Side-chain requirements of a nanobody against a DUF600 domain

A phenylalanine projects from a helix of the target, a DUF600 domain-containing protein from Gammaproteobacteria, with a lysine one turn before it and a glutamate one turn after. Variants of a nanobody directed at this surface were each compared with the parent sequence, meaning the best design obtained up to that point. All structures and binding effects were computed, and experiments might show something different.

Target sequence: MVTKDLEIVKEIFSLIESGIVFGYDYFCYEVEVGEGYMESVLTVEKDGVEVTDADTDFNSAKLYRLIKELRAEGKARGEEWLSFAISYRREGEVKTKFNY

Starting nanobody sequence: EVQLVESGGGVVQPGGSLRLSCAASGFTVSDYIMYWYRQAAGIERELIASITFAGYINYADSVKGRFTISRDNSENTMYLQMNSLRAEDTGLYYCVKQSSFFVNEMDDSNNLHWGQGTLVTVSS

The two are predicted to dock like this:
């Protein structure tokens, strides 16, 4: 874990969290990078109900830029990932996963 | 060297108010996710309030509308304002700090830092 990656991940977390309009008990944001595009999914749980298309109010362009920046940092180290996930449950830790 | 010191607990009548304080040292409270937990006798610890480093706040349904979490960065202190207290609010209240972000799911350690707790007793 390098300090710059942690800073970018914290900013991604904050952007997602502040944008979930109806609150959450758990969220998971997943990104998969393909040729010429990215696909992402935000999963939110609230009061025992999982909502894949939860209403959000966040700057998608900024989130996209942060994801690209995180991937560029990994690429510079020879650690270019193909997918990234970040999740948080109120009663637990923030978790991240990179698939290469 | 992370320390969390709770204070402000005491005995109060139903309907009363208390303000709990969590004085932190060794880290900056606004840089981490911070929690209030409580534990009544014979019951598992209950997460009752949280505040993230971005300022997003969440409450357990049992305290929503009655309790308010806040922080004061100049004093490096987190607070829990408890209003309209009920007998079921009696318990030991803990200030809790999230240790760090994990960037690899294979690390399954539980890295919460717990304070010693402050006792709140709501009785006639």

Residues were numbered sequentially along each chain, without an antibody numbering scheme. In the starting model, the binder's CDR2 loop lay against the target helix carrying Lys10, Phe13 and Glu17. CDR3 reached both that helix and the target strand around Thr96, while CDR1 and the framework met the target loop running from Arg90 to Val94. All mutations were made in the binder.

The predicted effect of p.Tyr35Phe with p.Ser99Ala on binding was detrimental. Binder Tyr35 had formed hydrogen bonds to target Tyr88 and the backbone of Gly92, whereas binder Ser99 had only grazed target Glu93. The variant could not be placed reliably on the target. Removal of the tyrosine hydroxyl was a plausible cause, although the two mutations were not separated.

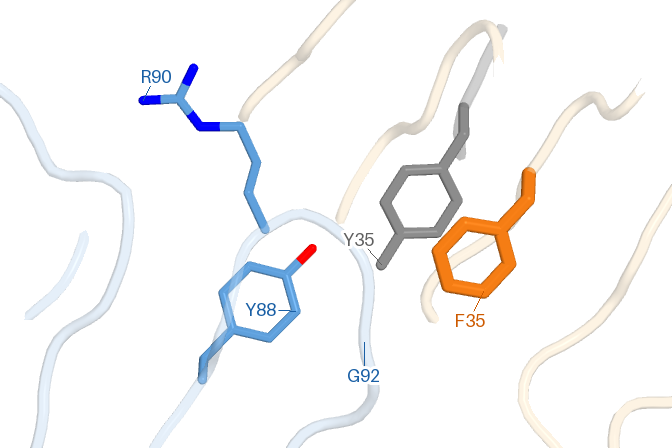
The p.Tyr35Phe site with target Tyr88, Arg90 and Gly92, showing the old side chain in gray, the new one in orange and target residues in blue. In every panel, a dashed line is a polar contact in that particular model; the description keeps to bonds found in a majority of the models.

In a word, the prediction for p.Phe101Leu with p.Met106Asp was better. Binder Leu101 kept the phenylalanine's contacts with target Leu6 and Lys10 but gave up Phe13 and Val94, and position 106 made no lasting contact before or after. Meanwhile, binder Phe102 settled against target Val9 and Lys10, and binder Asp31 exchanged a backbone hydrogen bond to that lysine for a salt bridge. The smaller leucine may have made room for its neighbor. Both mutations entered the parent sequence.

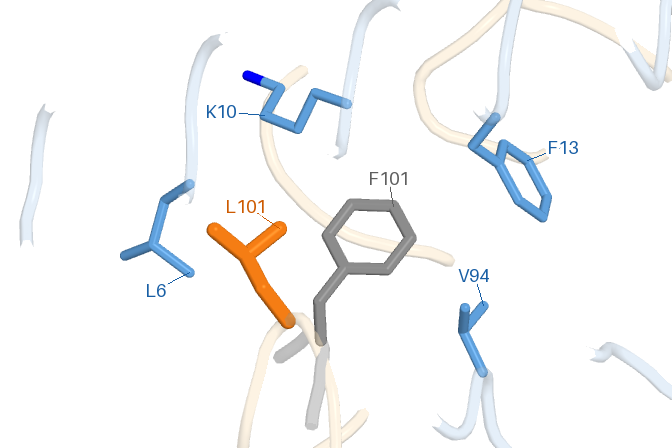
The p.Phe101Leu site with target Leu6, Lys10, Phe13 and Val94.

The predicted affinity of the variant carrying p.Tyr35Glu and p.Phe53Asp sank far below that of the parent sequence. Binder Tyr35 had bonded to the backbone of target Gly92, and binder Phe53 had rested on target Lys10 and Phe13. No dependable complex emerged, perhaps because carboxylates are costly to bury and cannot replace the surface of aromatic rings.

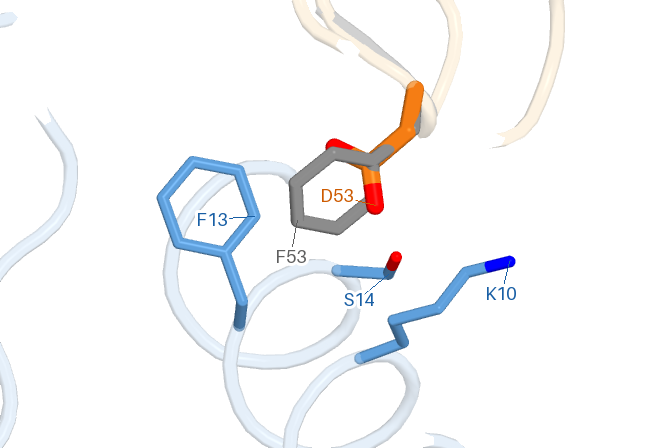
The p.Phe53Asp site, laid onto the earlier design's pose, with target Lys10, Phe13 and Ser14.

With p.Asp31Tyr and p.Val103Trp, the binder was predicted to hold the target far less firmly. Binder Asp31 had paired with target Lys10, while binder Val103 had lain against target Glu93 and formed backbone hydrogen bonds with Val94 and Thr96. The variant's binding position was uncertain. A bulky indole may have disturbed the backbone pairing, but the loss of the aspartate could also have contributed.

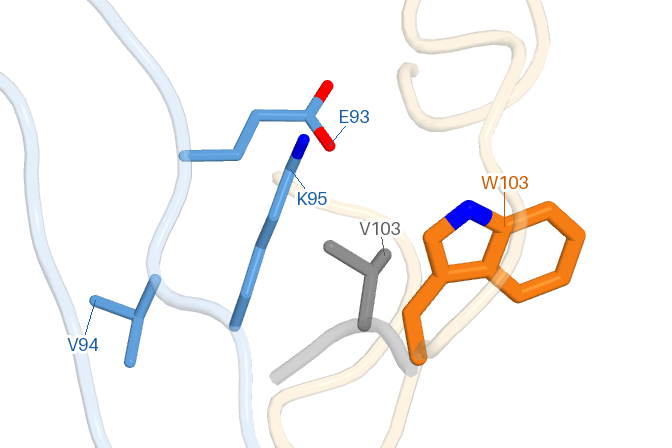
The p.Val103Trp site with target Glu93, Val94 and Lys95.

The computed effect of p.Asn58Phe on binding was strongly favorable. Binder Asn58 had both touched and hydrogen-bonded to target Arg90, and phenylalanine retained only the packing. An aromatic face suits the flat, charged end of arginine, which may explain the gain. Elsewhere, binder Tyr37 bonded to the backbone of target Glu91, binder Leu47 reached target Arg90, and binder Ser99 gained a backbone hydrogen bond with target Glu93, although the salt bridge from binder Asp31 disappeared. The mutation was carried forward.

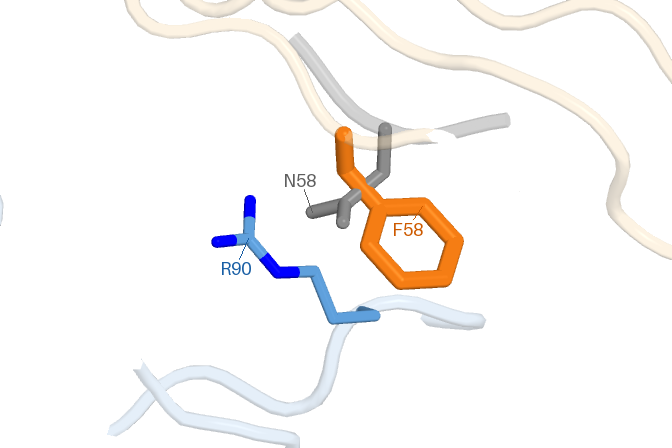
The p.Asn58Phe site beside target Arg90.

Summed up briefly, the prediction for p.Phe53Val with p.Val103Tyr was much worse. The pair shortened the binder side chain covering target Lys10 and Phe13 and enlarged the one beside target Glu93. No trustworthy arrangement of the complex was obtained, so lost packing on the helix could not be distinguished from a poor fit near the strand.

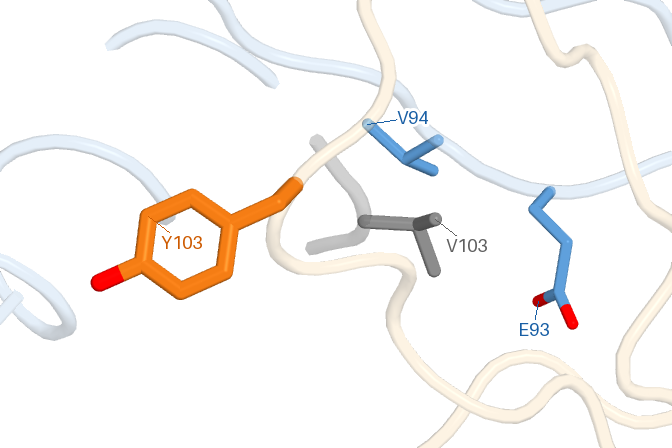
The p.Val103Tyr site, laid onto the earlier design's pose, with target Glu93 and Val94.

The p.Phe102Tyr variant's expected affinity fell far below that of the parent sequence. Binder Phe102 had occupied a largely nonpolar pocket lined by target Met1, Leu6, Val9, Lys10, Ile86, Val94 and Thr96. Tyrosine merely brushed Val94 and Thr96, and a contact gained between binder Leu101 and target Leu6 did not compensate. The pocket apparently lacked either the room or a bonding partner for the added hydroxyl.

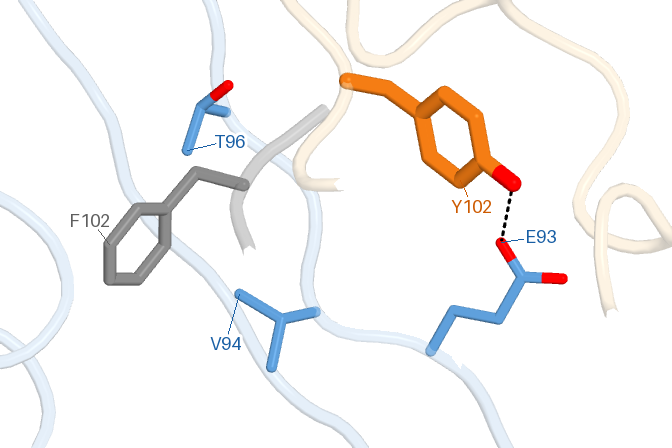
The p.Phe102Tyr site with target Glu93, Val94 and Thr96, the old binder being laid onto the new pose.

With p.Phe58Thr and p.Asn111Thr, the modelled binder gripped the target much less firmly. Binder Thr58 touched and hydrogen-bonded to target Arg90, as asparagine once had, while position 111 lost a marginal contact with target Glu93. Binder Tyr37 and Leu112 disengaged from the target loop, though binder Asp31 recovered its salt bridge. The result was consistent with a preference for a ring against the arginine, without excluding a cost at position 111.

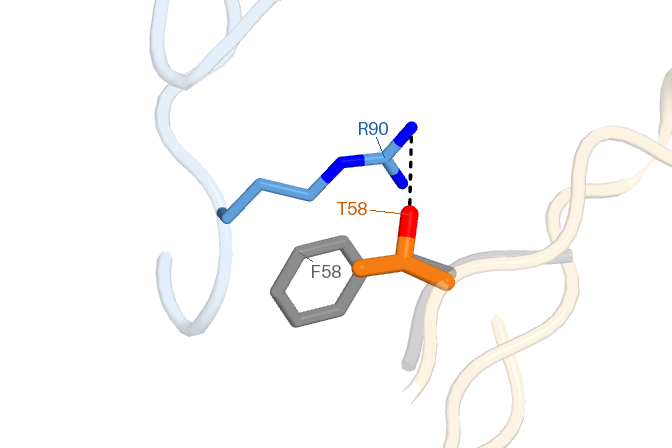
The p.Phe58Thr site beside target Arg90.

The predicted effect of p.Asp107Asn with p.Leu112Ala was strongly detrimental. Binder Asp107 had skimmed target Lys95 and binder Leu112 had leaned on target Glu93, but neither replacement maintained a contact. Backbone-mediated hydrogen bonds linking binder Tyr37 and Ser99 to the target loop also vanished, suggesting that this side of the interface had loosened. The salt bridge from binder Asp31 to target Lys10 again returned without rescuing the variant.

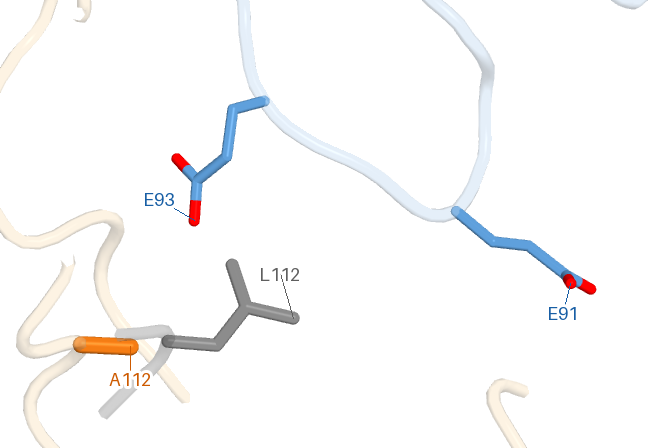
The p.Leu112Ala site with target Glu91 and Glu93.

Reduced to one word, the computed outcome of p.Asp31Tyr with p.Ser99Arg was worse. Binder position 31 remained at the fringe of target Lys10. Binder Arg99, however, lost the serine's backbone and side-chain hydrogen bonds with target Glu93, and binder Leu112 left the same glutamate. Although arginine offered a complementary charge, it may have been too long for a place that accommodated serine.

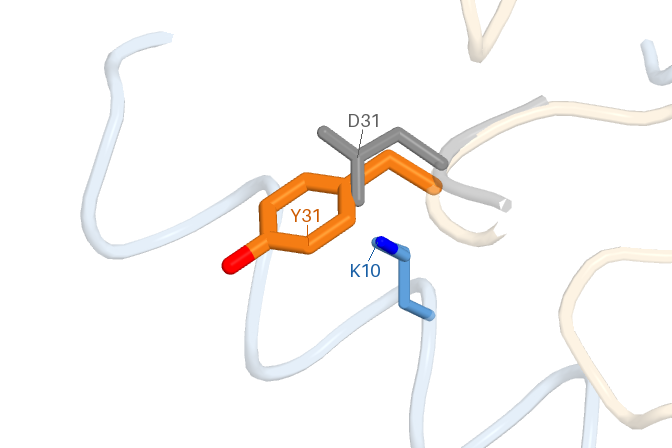
The p.Asp31Tyr site beside target Lys10.

The p.Ala54Gln variant's predicted affinity dropped below that of the parent sequence. Glutamine lay against target Ser14 just as alanine had, and binder Ile33 and Leu101 even gained contacts with target Phe13 and Leu6, respectively. The contacts did not explain the decline.

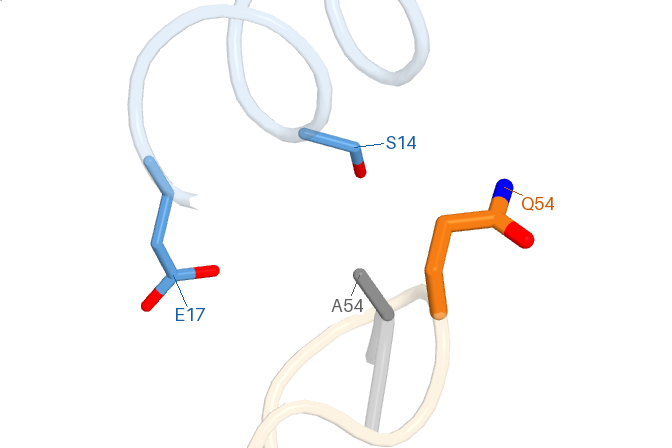
The p.Ala54Gln site with target Ser14 and Glu17.

With p.Phe53Leu, the binder was expected to hold the target far less firmly. The ring of binder Phe53 had covered target Lys10 and Phe13, and the leucine variant found no convincing position on the target. Because this mutation stood alone and preserved nonpolar character, it suggested that hydrophobicity was insufficient here. A broad, flat ring probably fitted the lysine's aliphatic chain and the neighboring phenylalanine better.

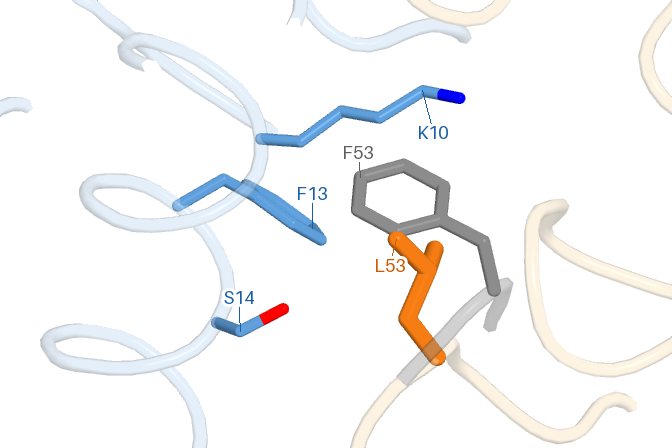
The p.Phe53Leu site with target Lys10, Phe13 and Ser14.

The modelled effect of p.Phe102Ile on binding was severely detrimental. Binder Ile102 still met target Leu6, Val9 and Thr96, but no longer reached Met1, Lys10, Ile86 or Val94. The shorter, branched side chain seemed to match the pocket's chemistry without matching its shape.

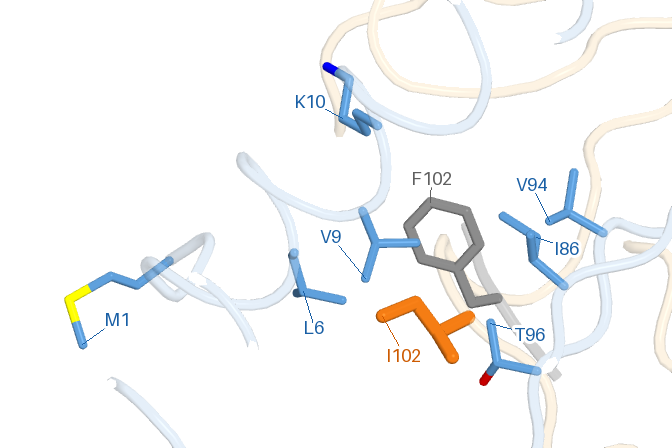
The p.Phe102Ile site with target Met1, Leu6, Val9, Lys10, Ile86, Val94 and Thr96.

The one-word summary of the prediction for p.Tyr56His with p.Asn104Asp was better. Binder His56 preserved the tyrosine's contact with target Glu17 and added Ser18, while binder position 104 stayed only lightly in touch with target Thr96. The compact imidazole may have fitted the helix more closely, or the aspartate may have complemented the lysines of the target strand. Neither could be credited alone, and both joined the parent sequence.

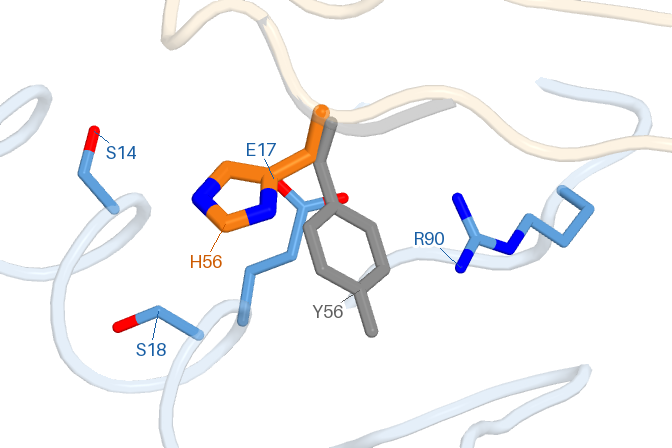
The p.Tyr56His site with target Ser14, Glu17, Ser18 and Arg90.

The computed affinity of the variant combining p.Thr52Asp and p.His56Gln lay far below that of the parent sequence. Binder Thr52 had nestled against target Phe13 and Glu17 and hydrogen-bonded to the latter, whereas aspartate brought a negative charge close to that glutamate. Binder Gln56 traded the histidine's packing for a hydrogen bond to the backbone of target Ser14. Binder Tyr35 gained a bond to target Tyr88, but binder Ala54 and Leu112 lost their contacts. Charge repulsion was a likely contributor.

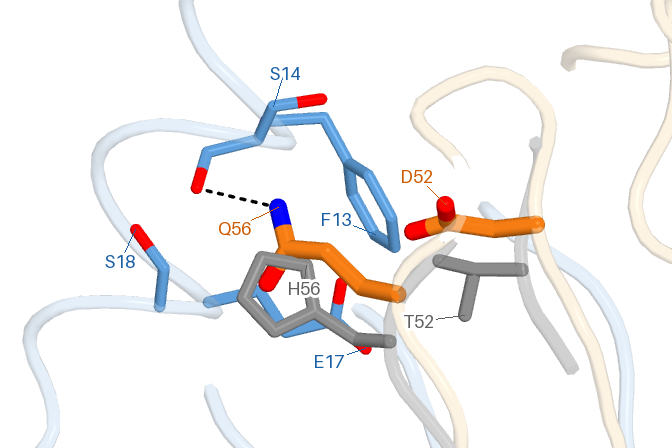
The p.His56Gln and p.Thr52Asp sites with target Phe13, Ser14, Glu17 and Ser18.

With p.Phe53Gly and p.Phe102Gln, the binder's predicted hold on the target was far weaker. Glycine removed the ring lying over target Lys10 and Phe13, and glutamine substituted a polar amide for the ring in the nonpolar pocket. The complex could not be modelled with confidence, in keeping with the earlier single mutations at both positions.

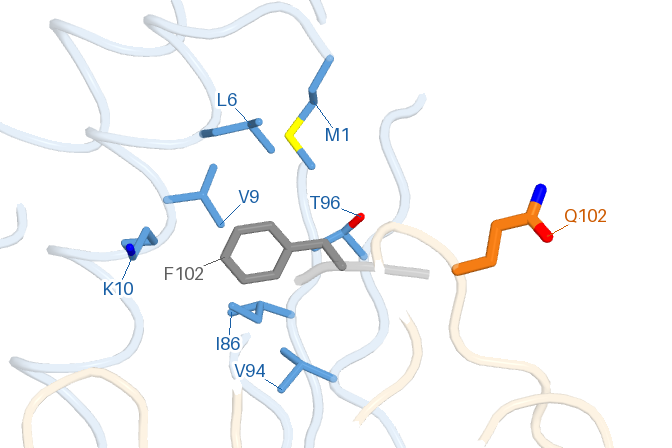
The p.Phe102Gln site, laid onto the earlier design's pose, with target residues including Leu6, Val9, Val94 and Thr96.

The predicted effect of p.Val103Tyr alone was strongly detrimental. Tyrosine retained the valine's contact with target Glu93 and its backbone pairing with Val94 and Thr96, so the local contacts offered no explanation. Farther away, binder Thr52 lost its hydrogen bond to target Glu17 and binder Ala54 left target Ser14, while binder Ile33, Tyr35 and Asp107 gained interactions. The larger side chain may have shifted the nanobody at the expense of CDR2.

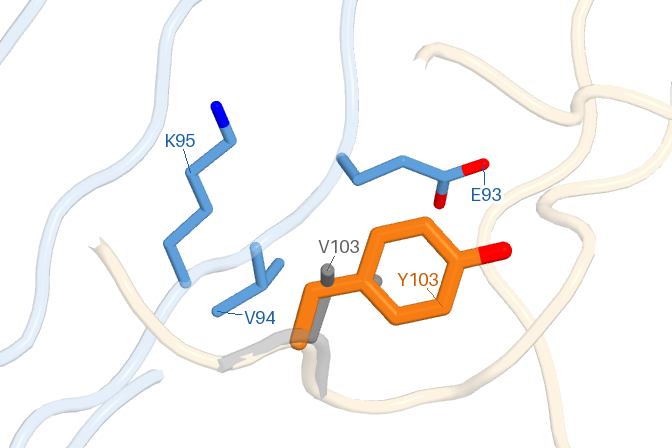
The p.Val103Tyr site with target Glu93, Val94 and Lys95.

Put briefly, the prediction for p.Phe102Ile with p.Asn111Met was much worse. Binder Ile102 kept most of the pocket contacts this time but missed target Lys10, and binder Met111 remained peripheral to target Glu93. Binder Leu112 lost that glutamate, while binder Ile33 and Leu101 gained packing on the helix. These modest changes did not account for the size of the loss, although it agreed with the result for isoleucine alone.

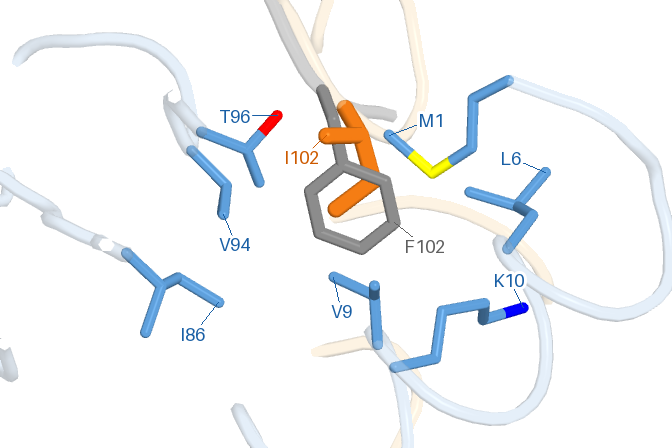
The p.Phe102Ile site with target residues including Met1, Leu6, Val9, Lys10 and Thr96.

The best design overall carried p.Tyr56His, p.Asn58Phe, p.Phe101Leu, p.Asn104Asp and p.Met106Asp. It was predicted to bind far better than the starting nanobody, and its interface was modelled with confidence. In that model, binder Asp106 formed a salt bridge with target Lys97 that had not been evident when the mutation was introduced.

Final nanobody sequence: EVQLVESGGGVVQPGGSLRLSCAASGFTVSDYIMYWYRQAAGIERELIASITFAGHIFYADSVKGRFTISRDNSENTMYLQMNSLRAEDTGLYYCVKQSSLFVDEDDDSNNLHWGQGTLVTVSS

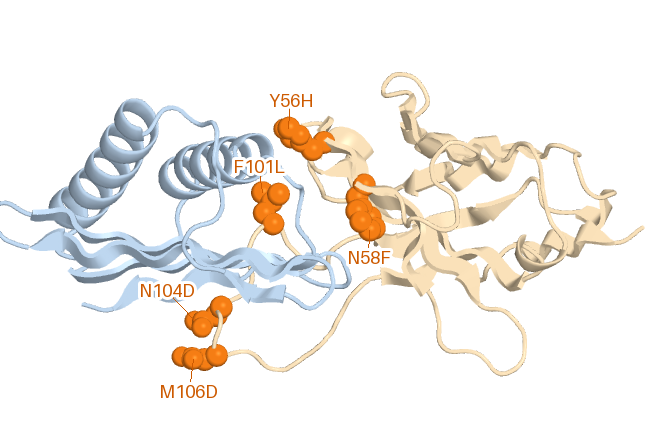
The whole final complex, with the target in pale blue, the binder in pale orange and side chains that differ from the start as orange spheres.

Taken together, the predictions favored phenylalanine at three binder positions: 53 over target Lys10 and Phe13, 58 against target Arg90, and 102 in the pocket between the target's helix and strand. Each preference was supported by a single mutation, as were those for compact residues at binder Ala54, beside target Ser14, and binder Val103, whose backbone paired with target Val94 and Thr96. Paired mutations gave less direct support to hydroxyl groups at binder Tyr35, Thr52 and Ser99, bonding to target Gly92, Glu17 and Glu93, respectively, and to packing by binder His56, Leu101 and Leu112.

The predictions disfavored aliphatic substitutes for the binder's rings at 53 and 102, a hydroxyl on the ring at 102, bulky aromatics at 103 and, probably, a negative charge facing target Glu17. An added hydrogen bond or salt bridge was no assurance of better predicted binding, and the models appeared to favor closely fitted side chains that kept the target's helix, loop and strand engaged together.